Substitutions in a minibinder against a Bacillaceae HPr domain-containing protein

The target is an HPr domain-containing protein from Bacillaceae.

Target sequence: MRVKDLTITRLFTINTFIEVANHANKFESDIFIVGPNFKTDAKSLLGLLATIQTGTNIRIVAAGEDEEEAIKECIKLFL

Starting binder sequence: MSSELKRIVDKILDELEKVLERIKEQDSGLAEVVKSLLKVLKKVEEKDLDEDEFIDEFFDFMKEEFAKQGLKRIFFDLFKRDILEIIEEVRKED

A model of the two together, with the target as the first chain:
Amino acid sequence: MRVKDLTITRLFTINTFIEVANHANKFESDIFIVGPNFKTDAKSLLGLLATIQTGTNIRIVAAGEDEEEAIKECIKLFL
Amino acid sequence: MSSELKRIVDKILDELEKVLERIKEQDSGLAEVVKSLLKVLKKVEEKDLDEDEFIDEFFDFMKEEFAKQGLKRIFFDLFKRDILEIIEEVRKED
């Protein structure tokens, strides 16, 4: 299991949410985004749309066979 | 309609209303699709459909609405994935 804490600095538009969900779905690992009052599946477009905002402090959690690659790529998607 | 179908419809409504609130200020075809889906879901009780009939008709309608807005296939595929996950979650709770 790999974990990274960060503040979302990237502007999130509809296309950004799609980019995140699409890229997250390429990994076998489970990937969760944990915020102050939410936990959402990074592979879920609706989940991301309902929860993610610029400026939020989040914890990215990746767990699986490819967790090292998954966490590394997902960090880039939020910055 | 069945209690399981009602739970499925209610859960989809709740998630789509959250999504619309987040995207309503963006000028996008996805907002229009979500509005159309909400209208259909709010009228489902007026129809005598079983769960399988609902699922088939809803995804057909959703596909038509995505096409009307010229939205890419990836948008539809990701959105459909999420709706299917909602349906599966309700089925497991029963």
């Amino acid at each position: 299991m790999r974990v990274k804490d960060l503040t979302i600095t990237r502007l999130f538009t509809i296309n950004t949410f799609i980019e995140v969900a699409n890229h997250a779905n390429k990994f076998e690992s489970d990937i969760f985004i944990v915020g102050p009052n939410f936990k959402t599946d990074a592979k879920s477009l609706l989940g991301l749309l309902a929860t993610i905002q610029t400026g939020t402090n989040i914890r990215i959690v990746a767990a699986g066979e490819d967790e090292e690659e998954a966490i590394k790529e997902c960090i880039k998607l939020f910055l | 309609m069945s209690s399981e179908l009602k739970r499925i419809v209610d859960k989809i409504l709740d998630e789509l209303e959250k999504v619309l609130e987040r995207i309503k200020e963006q000028d996008s075809g996805l907002a229009e699709v979500v509005k159309s889906l909400l209208k259909v879901l709010k009228k489902v009780e007026e129809k005598d459909l079983d769960e399988d009939e609902f699922i088939d008709e809803f995804f057909d309608f959703m596909k038509e609405e995505f096409a009307k807005q010229g939205l890419k296939r990836i948008f539809f595929d990701l959105f459909k994935r999420d709706i299917l996950e909602i349906i599966e979650e309700v089925r497991k709770e029963d």

All structures and outcomes here are computed rather than measured, with binding predicted from a model's score for the interface.

Trial 1. With the starting binder as the template, what happens on changing leucine 78 to alanine and aspartate 82 to glutamate, both in helix 4?

Result: The pair is predicted to weaken binding greatly. In the template, Leu78 rests against target Ala21 and Leu45, while Asp82 hydrogen-bonds to target Ser44 and the backbone of Leu45 and Leu46. The variant cannot be placed reliably on the target, and either substitution could be responsible.

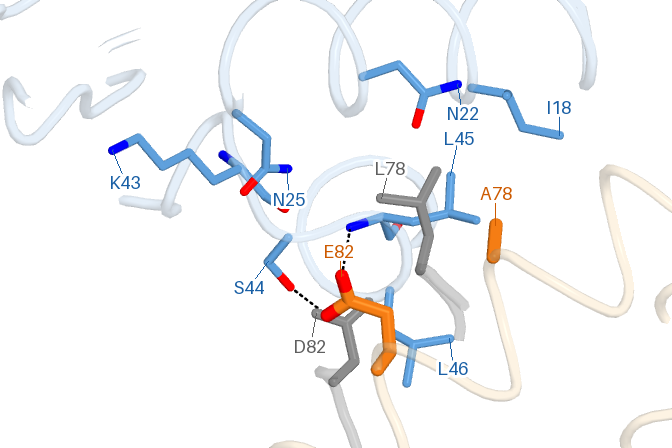
Leucine 78 to alanine and aspartate 82 to glutamate, with old side chains gray, new ones orange, and target residues including Ser44, Leu45 and Leu46 blue. Dashes in these pictures mark polar contacts in a single prediction; only those that persist from model to model count as bonds in the text.

Trial 2. What about leucine 78 to asparagine with arginine 81 to glutamate, also in helix 4?

Result: This variant is far inferior by the score, and its position on the target is uncertain. The template's Arg81 forms a salt bridge with target Asp41 and hydrogen-bonds to Asn25 and the Lys43 backbone. Glutamate may repel Asp41, and polar asparagine may suit leucine's nonpolar site poorly.

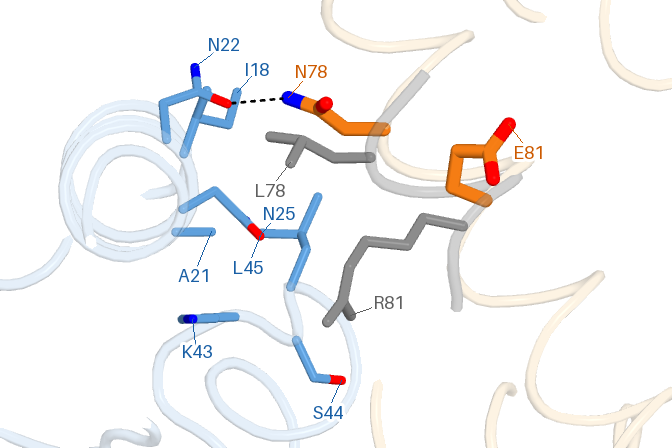
Leucine 78 to asparagine and arginine 81 to glutamate, near target Ala21, Asn25, Lys43 and Leu45.

Trial 3. How does the binder fare with arginine 22 to phenylalanine, in helix 1, and aspartate 82 to valine?

Result: Predicted binding is much weaker, with no dependable bound arrangement. The template's Arg22 hydrogen-bonds to the target backbone at Leu49 and Ile52. Neither new side chain can form hydrogen bonds, which may explain the loss.

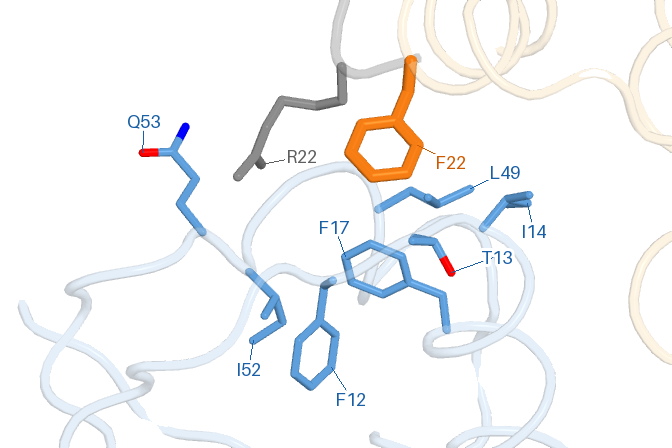
Arginine 22 to phenylalanine, near target Phe17, Leu49 and Ile52.

Trial 4. What follows from valine 19 to alanine, in helix 1, and arginine 81 to serine?

Result: The pair is predicted to be harmless but no improvement, so the template stays. Ala19 keeps valine's contact with target Leu49 but loses Leu46, and Ser81 has no lasting partner. New packing of binder Arg22 on target Phe17, and of binder Phe79 on target Leu45, may compensate.

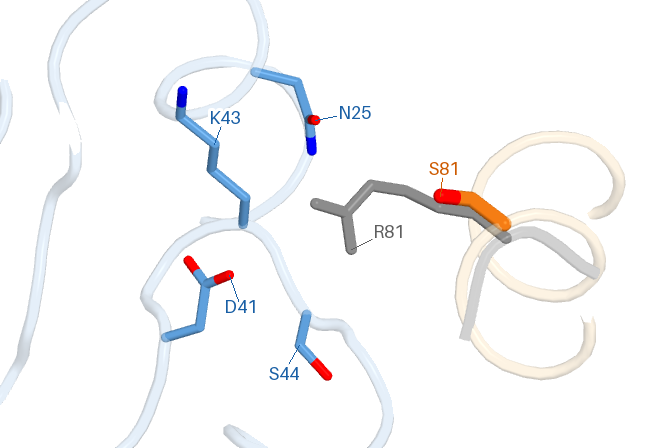
Arginine 81 to serine, near target Asn25, Asp41 and Lys43.

Trial 5. What is the effect of leucine 16 to methionine, in helix 1, with arginine 81 to glutamine?

Result: The variant is about level by the score and is not adopted. Met16 touches target Leu46 as leucine does, although binder Val19 loses that contact. Of arginine's interactions, Gln81 retains only the hydrogen bond to the target Lys43 backbone, so the salt bridge appears dispensable in this template.

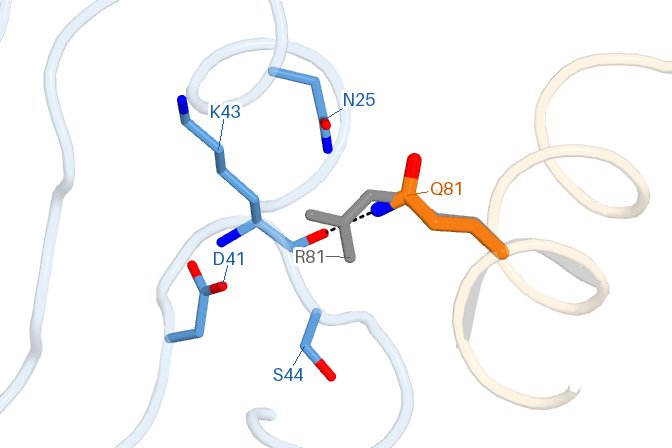
Arginine 81 to glutamine, beside target Asn25, Asp41 and Lys43.

Trial 6. What does leucine 13 to glycine, in helix 1, do alone?

Result: It is predicted to strengthen binding, and Gly13 enters the template. Neither residue has a steady contact with the target. Binder Leu16 loses its contact with target Leu46, and binder Arg22 its hydrogen bond to the target Leu49 backbone. These contacts do not explain the gain.

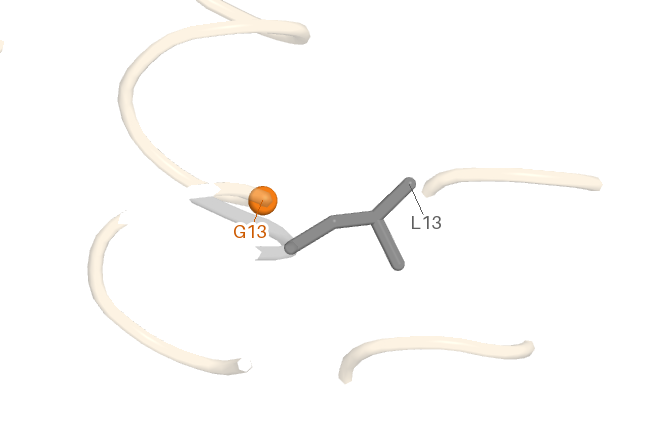
Leucine 13 to glycine, with no target residue close enough to draw.

Trial 7. What comes of aspartate 56 to asparagine, in helix 3, with phenylalanine 75 to valine, in helix 4?

Result: The variant is superior by the score, and both substitutions are carried forward. Position 56 has no stable target contact before or after. Phe75 touches target Ile14, Ile18 and Leu45, whereas Val75 touches only Ile18. Binder Arg22 regains its bond to the target Leu49 backbone, and binder Gln26 gains packing against target Ile14. The smaller valine may let helix 1 settle, but neither substitution can be credited alone.

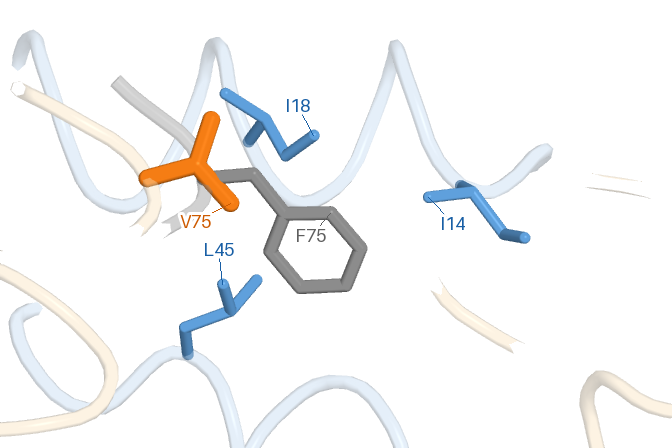
Phenylalanine 75 to valine, beside target Ile14, Ile18 and Leu45.

Trial 8. How does the new template respond to aspartate 82 to tyrosine?

Result: The substitution is predicted to be very harmful, leaving no trustworthy model of the complex. A small carboxylate probably suits the hydroxyl of target Ser44 and the backbone amides of Leu45 and Leu46 at the start of a helix, in a way a bulky ring cannot.

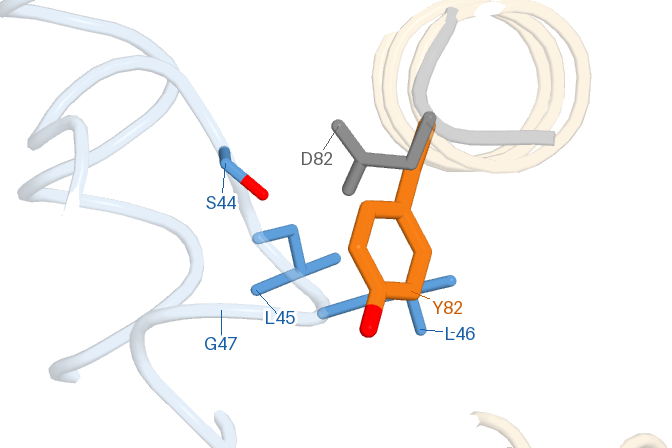
Aspartate 82 to tyrosine, laid onto the earlier design's pose beside target Ser44, Leu45, Leu46 and Gly47.

Trial 9. What happens with glutamine 26 to tyrosine, in helix 1, and arginine 81 to tyrosine?

Result: Binding is predicted to weaken. Tyr26 exchanges contact with target Ile14 for packing against Thr13 and Phe17 and a hydrogen bond to the Phe12 backbone. Tyr81 replaces the salt bridge to target Asp41 with a hydrogen bond and lies against Lys43 and Ser44. Binder Ile23 also moves from target Ile14 to Leu49, so reduced coverage of Ile14 may outweigh the new contacts.

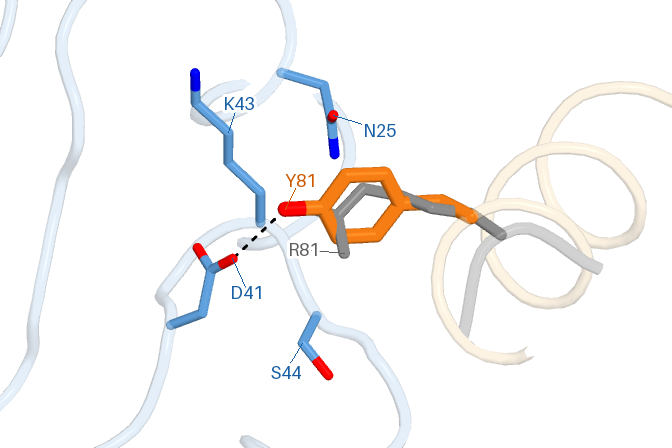
Arginine 81 to tyrosine, near target Asp41, Lys43 and Ser44.

Trial 10. What about valine 19 to leucine alone?

Result: Leucine is inferior by the score. Both side chains sit against target Leu46 and Leu49, so the contacts offer no explanation. The longer side chain may simply fit less comfortably.

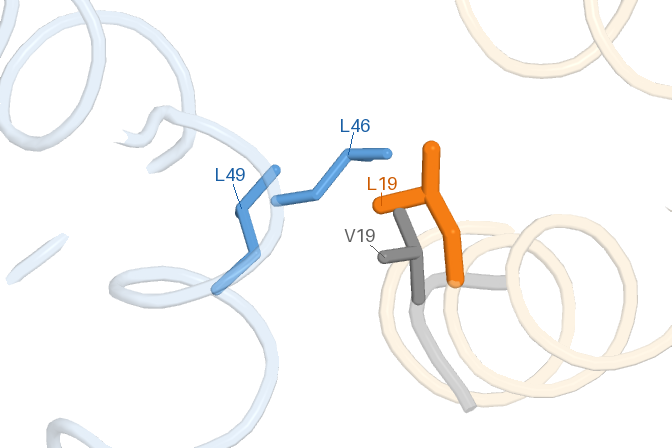
Valine 19 to leucine, beside target Leu46 and Leu49.

Trial 11. What is the effect of phenylalanine 79 to isoleucine, in helix 4, with aspartate 82 to glutamine?

Result: A large loss of binding is predicted, and the binder has no reliable placement. The template's Phe79 covers target Leu45 and Leu46, whose backbone binder Asp82 engages. Isoleucine changes the packing shape, while glutamine adds length and removes the charge, so both may disturb the same patch.

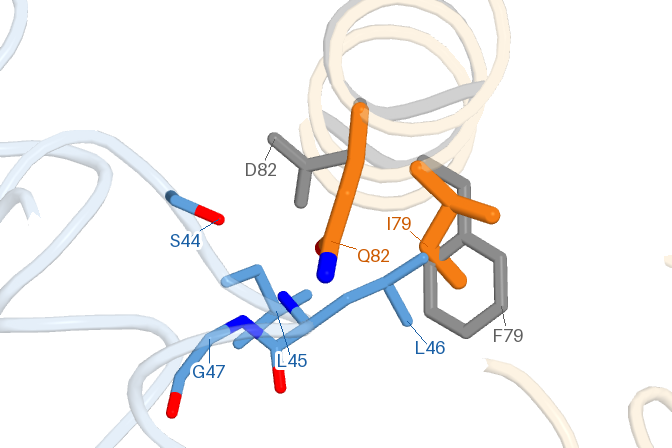
Phenylalanine 79 to isoleucine and aspartate 82 to glutamine, laid onto the earlier design's pose near target Ser44, Leu45 and Leu46.

Trial 12. How does phenylalanine 79 to tryptophan fare by itself?

Result: It is far inferior by the score. Trp79 still meets target Leu45 and Leu46, but binder Gln26 loses contact with target Ile14. The larger ring may shift how the binder sits, even though its own partners are unchanged.

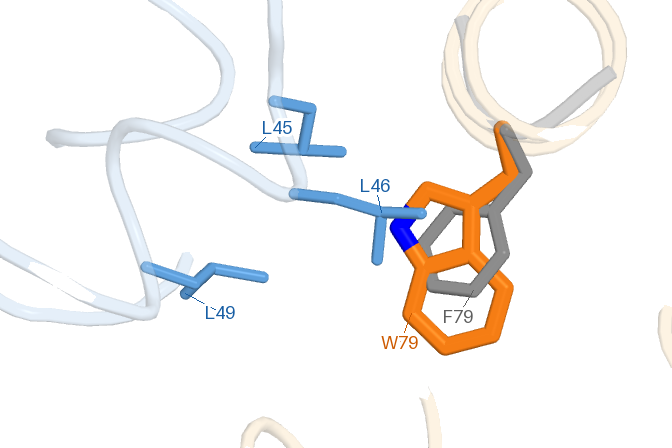
Phenylalanine 79 to tryptophan, near target Leu45, Leu46 and Leu49.

Trial 13. What follows from glutamate 15 to threonine and glutamine 26 to glutamate, both in helix 1?

Result: The pair is predicted to be helpful, and both join the template. Thr15 reaches target Leu46, whereas Glu15 has no steady contact. Glu26 keeps the packing against target Ile14, adds Thr13 and hydrogen-bonds to the Ile14 backbone. Binder Arg22 switches its backbone bonding from target Leu49 and Ile52 to Phe12, and binder Ile23 gains target Leu49. Threonine's methyl group plausibly suits leucine, and a carboxylate suits a backbone amide, though their shares of the gain are unknown.

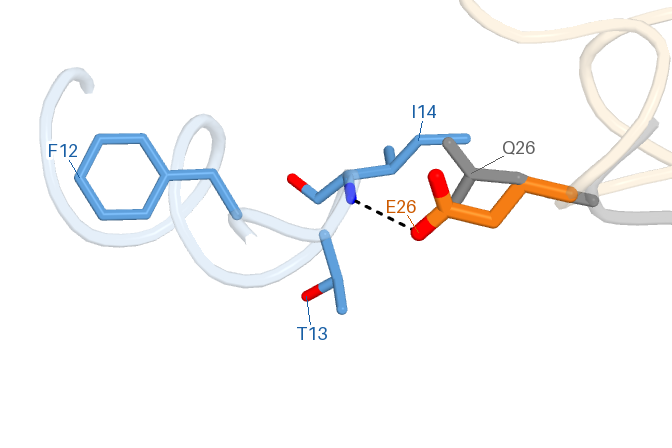
Glutamine 26 to glutamate, beside target Phe12, Thr13 and Ile14.

Trial 14. What comes of aspartate 14 to asparagine, in binder helix 1, with leucine 78 to phenylalanine?

Result: Together they are predicted to weaken binding. Binder position 14 has no lasting target contact in either form. Phe78 keeps target Ala21 and Leu45 and adds Asn22, while binder Ile83 gains target Leu46. However, binder Thr15 loses target Leu46, binder Ile23 loses target Leu49, and binder Arg81 loses its salt bridge.

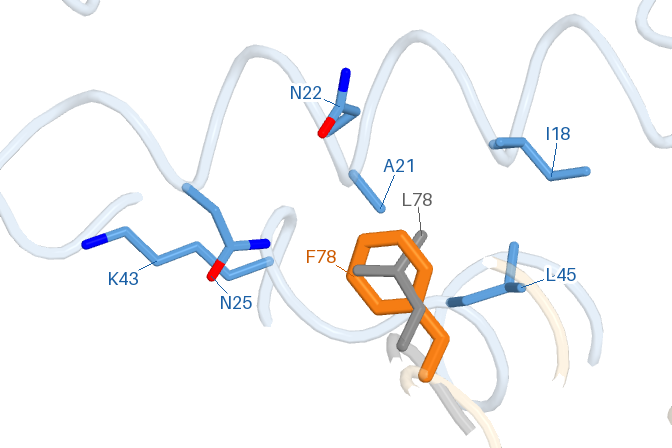
Leucine 78 to phenylalanine, near target Ala21, Asn22 and Leu45.

Trial 15. What does leucine 78 to phenylalanine do alone?

Result: It is inferior by the score, so this substitution suffices for a loss. The ring again adds target Asn22, and binder Leu30 and Ile83 gain target Ile14 and Leu46, respectively. Yet binder Thr15 leaves target Leu46, and binder Arg81 loses its salt bridge to target Asp41 and its packing against Lys43. The extra bulk seems to rearrange the interface unfavorably.

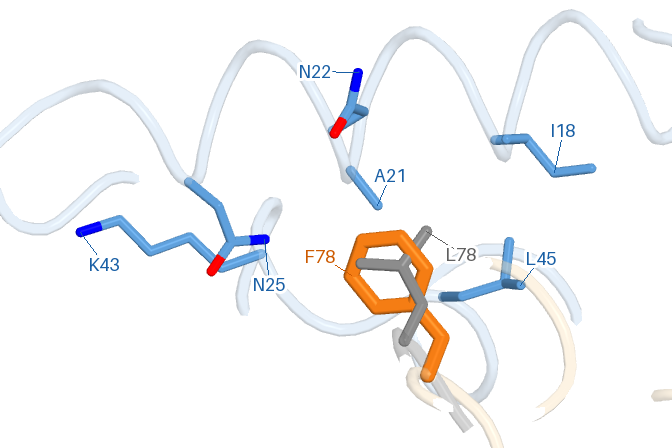
Leucine 78 to phenylalanine, among target Ala21, Asn22, Lys43 and Leu45.

Trial 16. What if lysine 43 to asparagine, in binder helix 2, accompanies leucine 78 to phenylalanine?

Result: This pair is also predicted to be harmful. Binder position 43 makes no steady target contact with either side chain. Phe78 again adds target Asn22, and binder Arg81 loses the same interactions as in the previous trial, consistent with the ring being the cause.

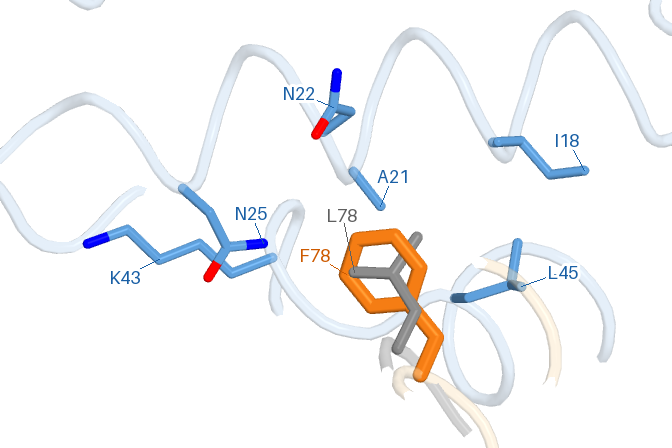
Leucine 78 to phenylalanine, beside target Ile18, Ala21, Asn22 and Leu45.

Trial 17. How does the template respond to threonine 15 to phenylalanine and arginine 81 to asparagine?

Result: Predicted binding weakens sharply. Phe15 keeps the contact with target Leu46, but Asn81 holds none of arginine's links to target Asn25, Asp41 and Lys43. Binder Arg22 trades its bond to target Phe12 for one to Leu49 and packing against Phe17, while binder Lys18 and Ile23 lose target Ala50 and Leu49, respectively. Since the starting binder tolerates pairs that remove Arg81, bulk at position 15 is a suspect, although arginine may matter more in this template.

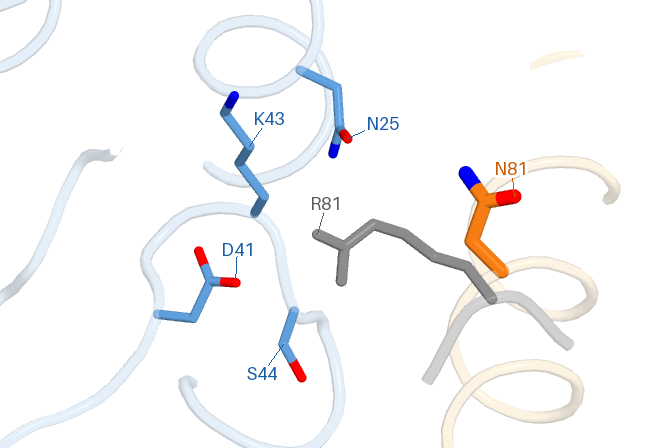
Arginine 81 to asparagine, near target Asn25, Asp41 and Lys43.

Trial 18. What happens with glutamate 26 to serine and arginine 81 to tyrosine?

Result: The variant is far inferior by the score. Ser26 only grazes target Ile14, without glutamate's backbone bond, and Tyr81 merely brushes target Lys43. Binder Arg22 moves its backbone bond from target Phe12 to Ala50, and binder Lys18 and Ile23 again lose target Ala50 and Leu49. Loosening two polar attachments at once may account for the size of the drop.

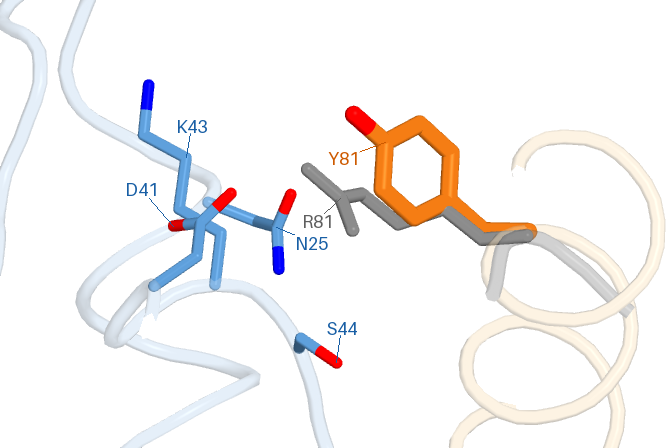
Arginine 81 to tyrosine, beside target Asn25, Asp41, Lys43 and Ser44.

The best design overall is the template from trial 13, which is far superior to the start by the score and has a confidently predicted interface. It carries leucine 13 to glycine, glutamate 15 to threonine, glutamine 26 to glutamate, aspartate 56 to asparagine and phenylalanine 75 to valine.

Final binder sequence: MSSELKRIVDKIGDTLEKVLERIKEEDSGLAEVVKSLLKVLKKVEEKDLDEDEFINEFFDFMKEEFAKQGLKRIVFDLFKRDILEIIEEVRKED

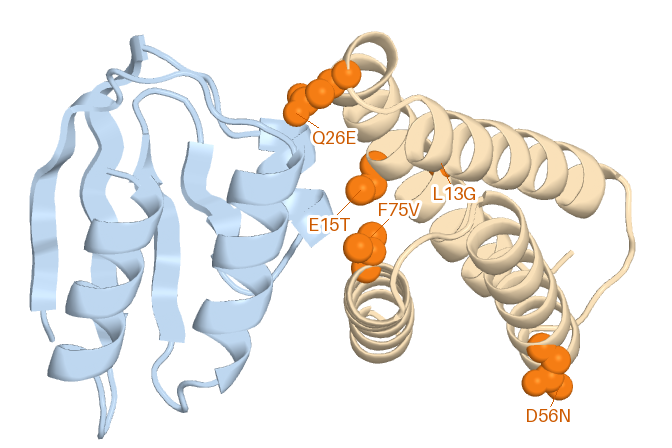
The whole final complex, with the target pale blue, the binder pale orange and side chains that differ from the start as orange spheres.

Against this target, the predictions favor closely sized nonpolar side chains on binder helices 1 and 4. Binder Val19, Leu78 and Phe79 cover the patch formed by target Ala21, Leu45, Leu46 and Leu49, while binder Ile23 and Val75 meet target Ile14 and Ile18. Binder Thr15 and Val75 are each favored as part of a pair, and Gly13 is favored for reasons the contacts do not reveal.

Among polar residues, the predictions favor a short acidic side chain at binder position 82, facing target Ser44 and the adjoining backbone. Every variant lacking Asp82 is far inferior, although only tyrosine is tried alone. In the best design, Glu26 and Arg22 engage the target backbone at Ile14 and Phe12. Binder Arg81 complements target Asp41 and is the safer choice, though the starting binder tolerates its replacement.

The predictions argue against replacing Asp82 or enlarging the binder's central packing residues. Leucine at 19, phenylalanine at 78 and especially tryptophan at 79 all keep their target partners, yet each is predicted to weaken binding.